# Fitting a minibinder to a surface of rings and charges

Aromatic rings interspersed with acids and bases make an awkward binding site. A partner has to cover the rings while giving nearby charged groups something in exchange for the water they lose. That was the problem facing an 84-residue minibinder aimed at a helix-turn-helix domain protein from Methylobacteriaceae.

The target sequence, possibly one domain of the protein: MAAETPNRIAELRKLKGMTQQALAEAVGSHWITISKLERGKLPLSFEWAEKLGKALGVGEFAVFKQNPSSHPIFVDGLISEGGKASYFSDGEGKEGFETYHVDLDLNRRGGTYWFVIDNDGFFPFFQTNDLIQVEWVSPKDPSLFLNRLCLVDTKYNIEDKGELRLGFVVNSSKRNLYNLNILSGAPIKNLELSGIGVVTMALFNPPVWNARSGRSEEPEA

The starting binder: SRKKLKKFTVEVLSAVELEPSDDGNPLYAFEFRVENEDTGEIQIVRAIGEDTGNAVDVFPDRPEEVEDVLRQLEEKAFSYLRNQ

Co-folded model of the target and the binder:
């Protein structure tokens, strides 16, 4: 449950025992729109806050996050030995993700993903507890990813069941195939891409929050 | 902080184009196969996907049942549509 939310809409809705559909009907909207607002995919305007507040039986400012002094980074997964990436899941208990809090808002674009490095075998590039930001791009446009550090989806090859691999993507001698030069091992040759994400940022050894709490209970103060 | 790691294999089984969203973004009815690699359990997840250009936002029919794999569903949906 370590995940933070961008506002209090889902919390307040659940306290009232309402589904997303029920809230959407109360405000004259679609449940997908409610989901977008709850997840921060659609900005929570004051106009929206007023409508939601009326429907939820609270003041319009109650739907905003009460203490937004931090910018959470939700870690989506980890990078382990060999550059293998796995998404976090909280299993069957719906517990949250690892969360880091930084002074700079680094979650401005939808579609950005964060992975924590969980292996020291990438020295000197990365060490355990470094974070990388990944932006998924079209695998049909090599100008977006060629000669860059990427997270490559090879899921449809028998050996890589749902695993992603971190490495530098370069041309292969074969058309429309690519070689992956991994940071700590033998290159993987002649890959057909089913997905690809470009590393766009790294945070080296950022302050670590207690992921179990999911809050900034460990601020510097 | 890595005690909660579980691995899921996610595969897009189908994506059927629907009428666009109110914002003009392409919409799809997705069907995903989600396998828990620890238990071998498989579930079929149905969801609406909205292609915003930089991402595919996925809205599962039963969102609380798949909260822990939602980001992976969105990544797989994006990659599927971009690899057509």

Every structure and outcome here was computed, not measured, with designs scored at their predicted interface.

At the start, the binder's helix lay against the target's Tyr87, Tyr113 and Trp136, while its strands reached the target's Lys36, Arg39 and Lys41. At each step, a script mutated the baseline, the best binder so far.

## Step 1

Glu50Asp + Arg71Asn scored far below the baseline. Glu50 had formed a salt bridge with target Lys36, while Arg71 had paired with target Asp76 and hydrogen-bonded to the backbone of target Thr112. The variant could not be placed reliably, but shorter side chains may have fallen short of these partners.

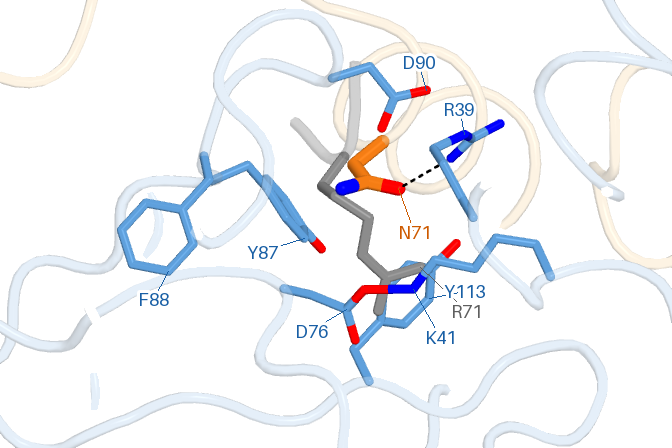
Arg71Asn, with the old side chain gray, the new one orange, and target residues including Asp76 and Tyr113 blue. Here and below, any dashes link polar atoms that lie close in one sampled model; the text goes by what most predictions agree on, which may be fewer bonds.

## Step 2

Pro63Asn + Gln72Leu + Glu75Ile came in below the baseline. Asn63 settled against target Gln20, and Leu72 kept contact with target Tyr87. Ile75 fitted among the target's rings but lost the hydrogen bond to Tyr87, one possible cost among three mutations.

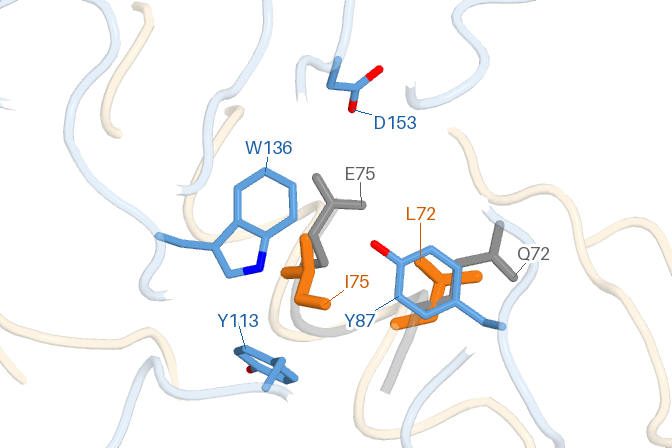
Glu75Ile and Gln72Leu beside target Tyr87, Tyr113 and Trp136.

## Step 3

Lys4Phe + Glu64Lys + Lys76Ile fell far below the baseline, with no trustworthy pose. Lys4 had rested on target Glu95, and Lys76 had paired with target Asp153. Losing these lysines may have hurt, as may adding one near target Lys14.

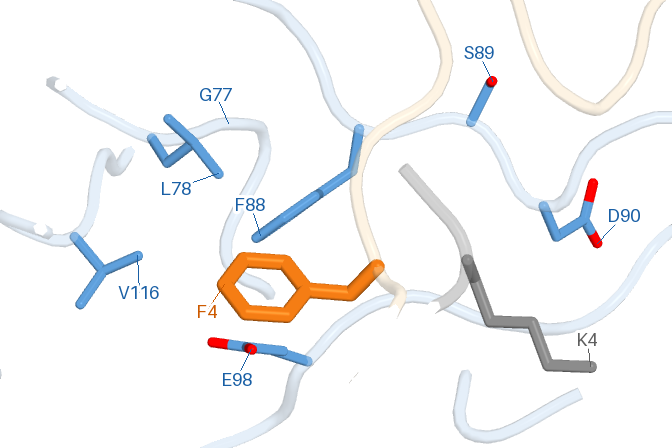
Lys4Phe, overlaid on the earlier pose, near target Leu78 and Phe88.

## Step 4

Glu11Phe + Phe59Leu + Asp68Val scored above the baseline and replaced it. Position 11 traded a salt bridge with target Lys155 for packing against target Tyr156. Val68 lay against target Asp90, where two acids had been close. However, Leu59 lost its hold around target Trp31, and the binder shifted, giving up bonds to target Arg39 and Lys41. No single mutation could be credited.

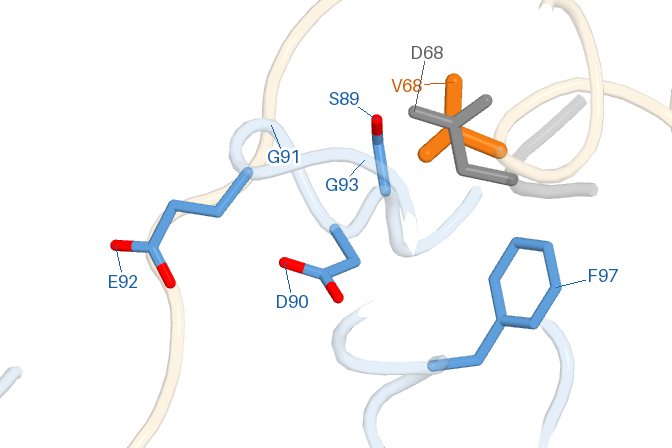
Asp68Val beside target Ser89, Asp90 and Gly91.

## Step 5

With Lys3Arg + Arg82Ile + Asn83Ser, the design dropped below the baseline. The pose moved, and position 3 exchanged a salt bridge with target Glu95 for packing around target Phe97. Ile82 stayed on target Ser138, while position 83 switched its hydrogen bond from target Leu193 to Lys140. The new packing apparently did not repay the losses.

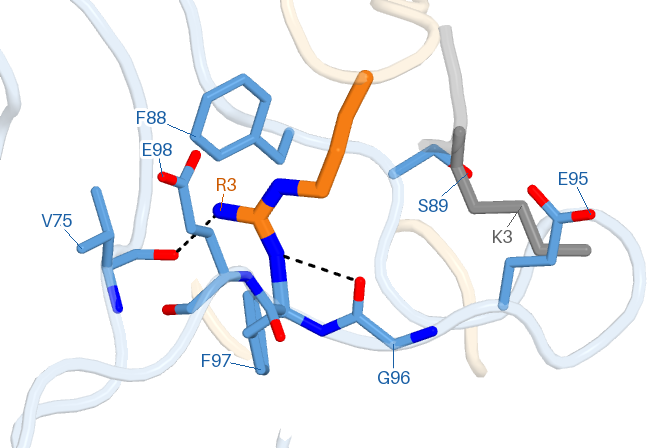
Lys3Arg near target Phe88, Glu95 and Phe97.

## Step 6

Asn83Ser alone scored level with the baseline and was not kept. A backbone hydrogen bond to target Lys140 replaced contacts with target Pro139 and Leu193. The previous drop therefore probably involved the other mutations.

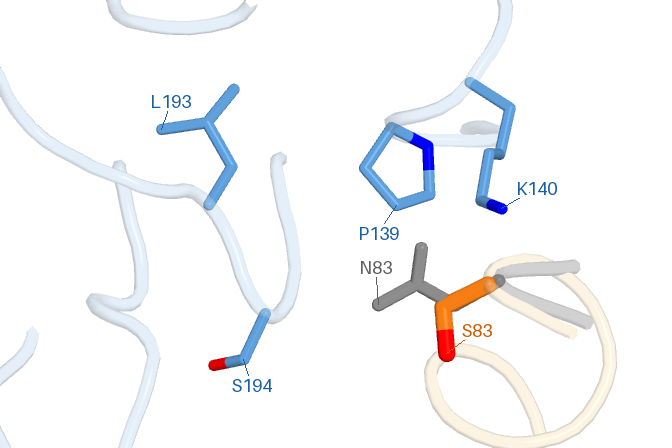
Asn83Ser near target Pro139, Lys140 and Leu193.

## Step 7

Glu74Gly + Lys76His + Phe78Trp landed far below the baseline, and its placement was uncertain. Lys76 had paired with target Asp153, and Phe78 had covered target Trp136 and Val137. A lost charge, an oversized ring or a helix loosened by glycine could each have contributed.

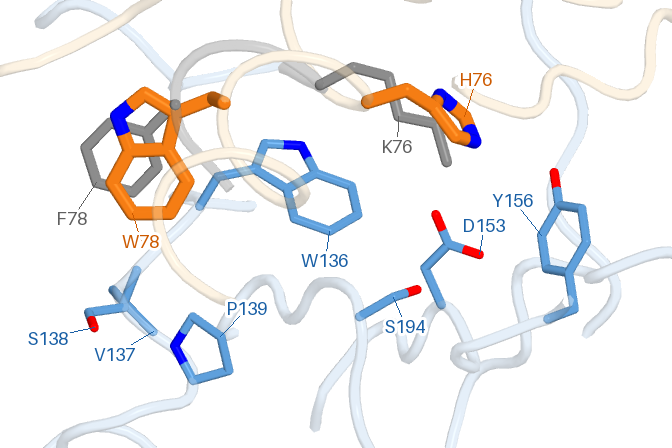
Phe78Trp and Lys76His near target Trp136, Val137 and Asp153.

## Step 8

Arg2Ile + Thr9Leu roughly tied the baseline, which stayed. Position 2 gave up its salt bridge with target Glu98, and position 9 moved from target Tyr156 to Lys161. Neither original contact appeared essential.

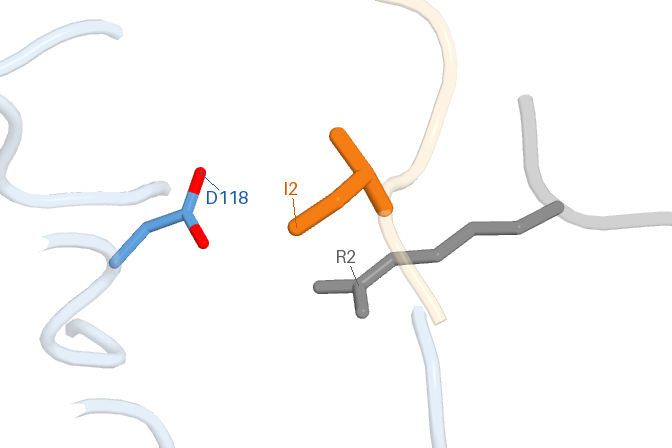
Arg2Ile near target Asp118, with the old binder overlaid on the new pose.

## Step 9

Arg2Lys made no real difference. Lysine kept the charge but lost the pairing with target Glu98, again suggesting that this salt bridge was worth little.

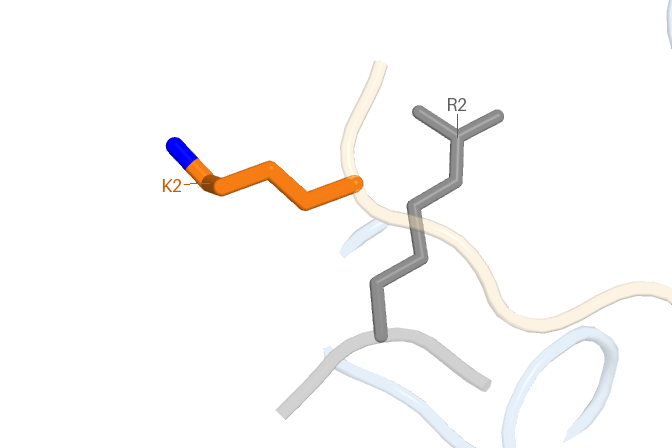
Arg2Lys, with the old binder overlaid on the new pose.

## Step 10

Lys4Trp + Thr9Val scored about even with the baseline. Like the lysine, Trp4 only grazed target Ser89, so its large ring probably buried little surface. Val9 touched target Lys161 in place of Tyr156.

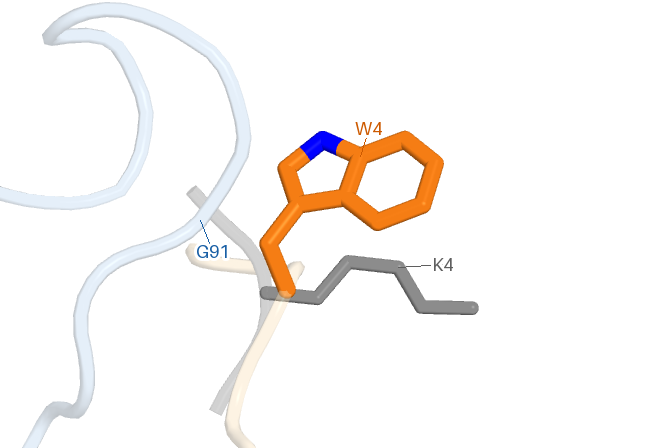
Lys4Trp near target Gly91, with the old binder overlaid on the new pose.

## Step 11

Glu35Gln left the score essentially unchanged. Its salt bridge with target Lys161 disappeared, but the binder's Glu37 took over the pairing, which may have compensated.

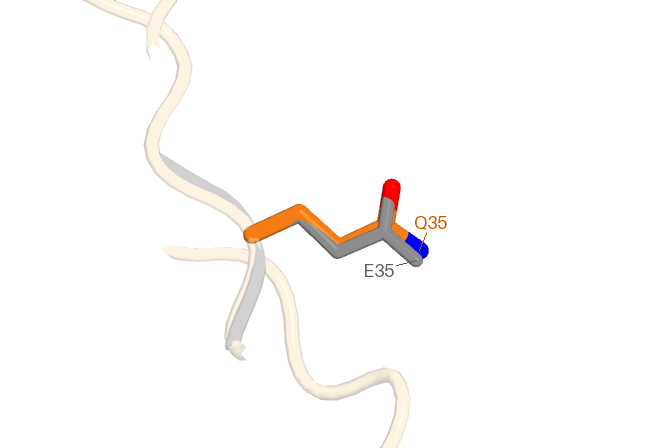
Glu35Gln, with the old binder overlaid on the new pose.

## Step 12

Val68Asp scored on a par with the baseline, so valine stayed. The restored aspartate leaned on target Ser89 instead of Asp90. This reversal suggested that the gain in step 4 owed more to Glu11Phe, Phe59Leu or both.

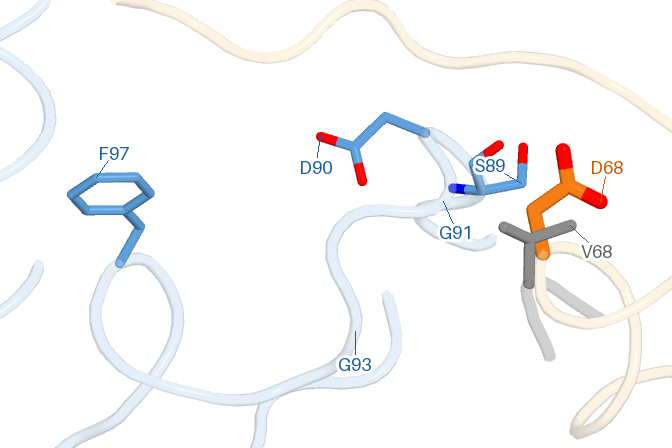
Val68Asp beside target Ser89 and Asp90.

## Step 13

Gln72Ile + Glu75Ile roughly matched the baseline. Both isoleucines touched target Tyr87, and position 75 shed its hydrogen bonds along with its negative charge near target Asp153. Those effects may have cancelled, and they hinted that Ile75 alone did not explain step 2.

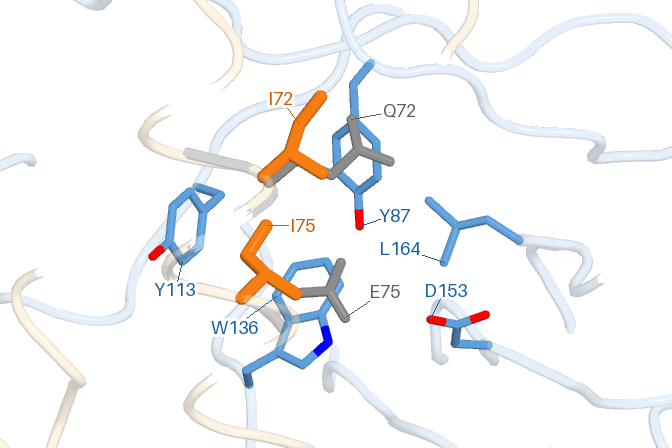
Glu75Ile and Gln72Ile among target Tyr87, Tyr113 and Trp136.

## Step 14

Glu75Gln scored above the baseline and was carried forward. Glutamine kept the hydrogen bond to target Tyr87 and the packing against target Tyr113 and Trp136. Where glutamate had faced target Asp153 with a like charge, the neutral amide formed a hydrogen bond. Isoleucine had also removed the charge, so the advantage probably lay in doing so while satisfying polar neighbors.

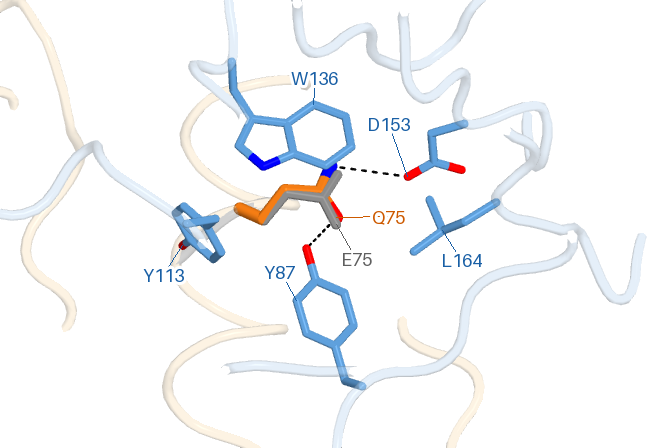
Glu75Gln near target Tyr87 and Asp153, with the old binder overlaid on the new pose.

## Step 15

Ser79Asn + Asn83Ser finished below the baseline. Asn79 pressed against target Gly195, while Ser83 lost the bond to target Leu193 and only brushed Pro139. Since Asn83Ser had been neutral on an earlier baseline, the bulkier Asn79 or the combination was the likelier cause.

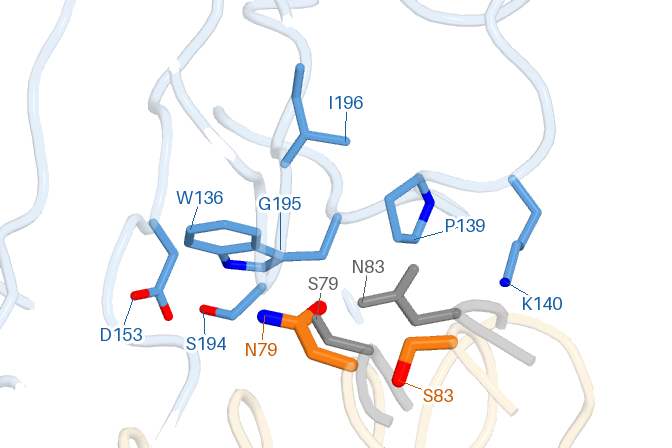
Ser79Asn and Asn83Ser near target Pro139 and Gly195.

## Step 16

Ser1Tyr + Val68Gln scored far below the baseline and yielded no dependable pose. Ser1 had lacked a consistent partner, and Val68 had rested on target Ser89 and Asp90. These contacts did not explain so large a drop.

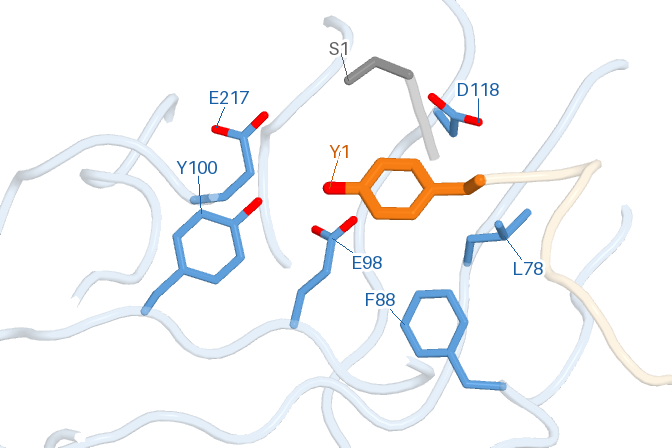
Ser1Tyr, overlaid on the earlier pose, near target Leu78 and Tyr100.

## Step 17

Glu67Phe + Val69Ser rose above the baseline and became the new one. Neither position had held a steady contact before. Now the backbone of Phe67 hydrogen-bonded to that of target Asp90, and Ser69 skimmed target residues 87 to 90. The gain may have reflected a better-seated loop, or one acid fewer near Asp90.

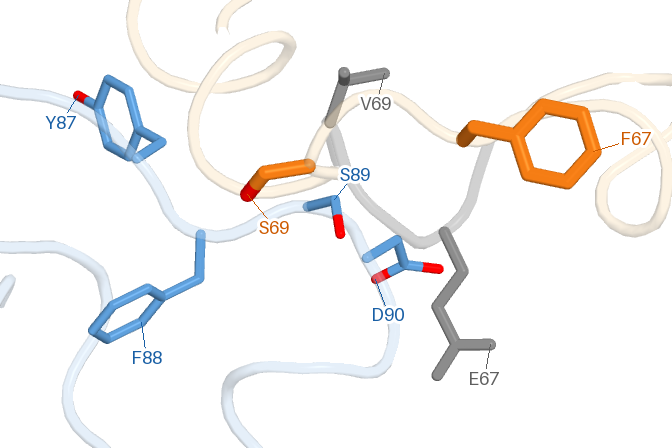
Glu67Phe and Val69Ser near target Tyr87 and Asp90, with the old binder overlaid on the new pose.

## Step 18

Asn54Ser + Gln72Glu scored about the same as the baseline and was not kept. Ser54 still only grazed target Gly111, and Glu72 still lay against target Tyr87. Binder Phe67 lost its backbone bond as other contacts rearranged, suggesting that this bond was replaceable.

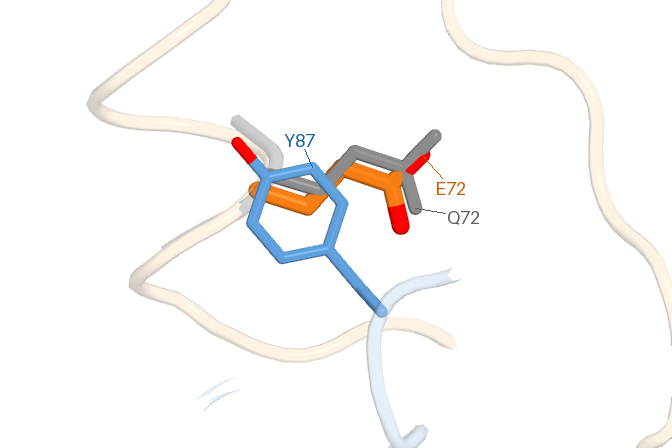
Gln72Glu beside target Tyr87.

## What this target wants

The best design came from step 17 and scored far above the start, with a confidently predicted interface. It carried Glu11Phe + Phe59Leu + Glu67Phe + Asp68Val + Val69Ser + Glu75Gln.

Its sequence: SRKKLKKFTVFVLSAVELEPSDDGNPLYAFEFRVENEDTGEIQIVRAIGEDTGNAVDVLPDRPEEVFVSLRQLEQKAFSYLRNQ

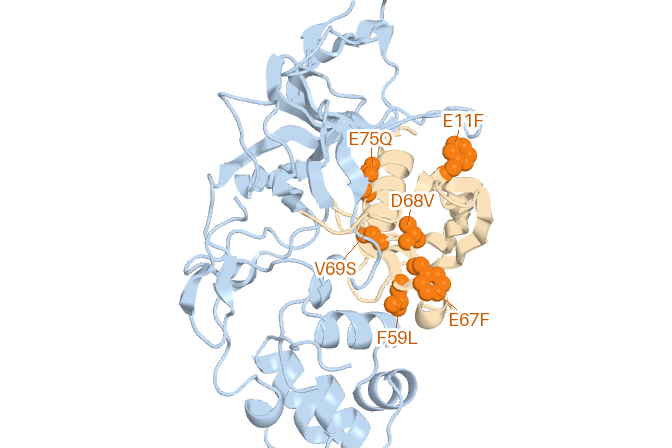
The final complex, with the target pale blue, the binder pale orange and the mutated side chains as orange spheres.

The predictions favored a helix that covered the target's rings while meeting its polar needs. The clearest preference was a neutral amide at binder position 75, bonding to target Tyr87 and Asp153. Around it, the best design retained Arg71 for target Asp76, Lys76 for target Asp153, Phe78 for target Trp136 and, on a strand, Glu50 for target Lys36. Every variant that changed one of these fell sharply, though always alongside other mutations.

The predictions also favored Phe11 with Leu59, and Phe67 with Ser69, as combinations. Binder positions 2, 35 and 83 tolerated the single changes tried. The models argued against an acid facing target Asp153 and against shortening or neutralizing the central salt-bridge partners, and they offered no reward for making positions 72 and 75 purely hydrophobic.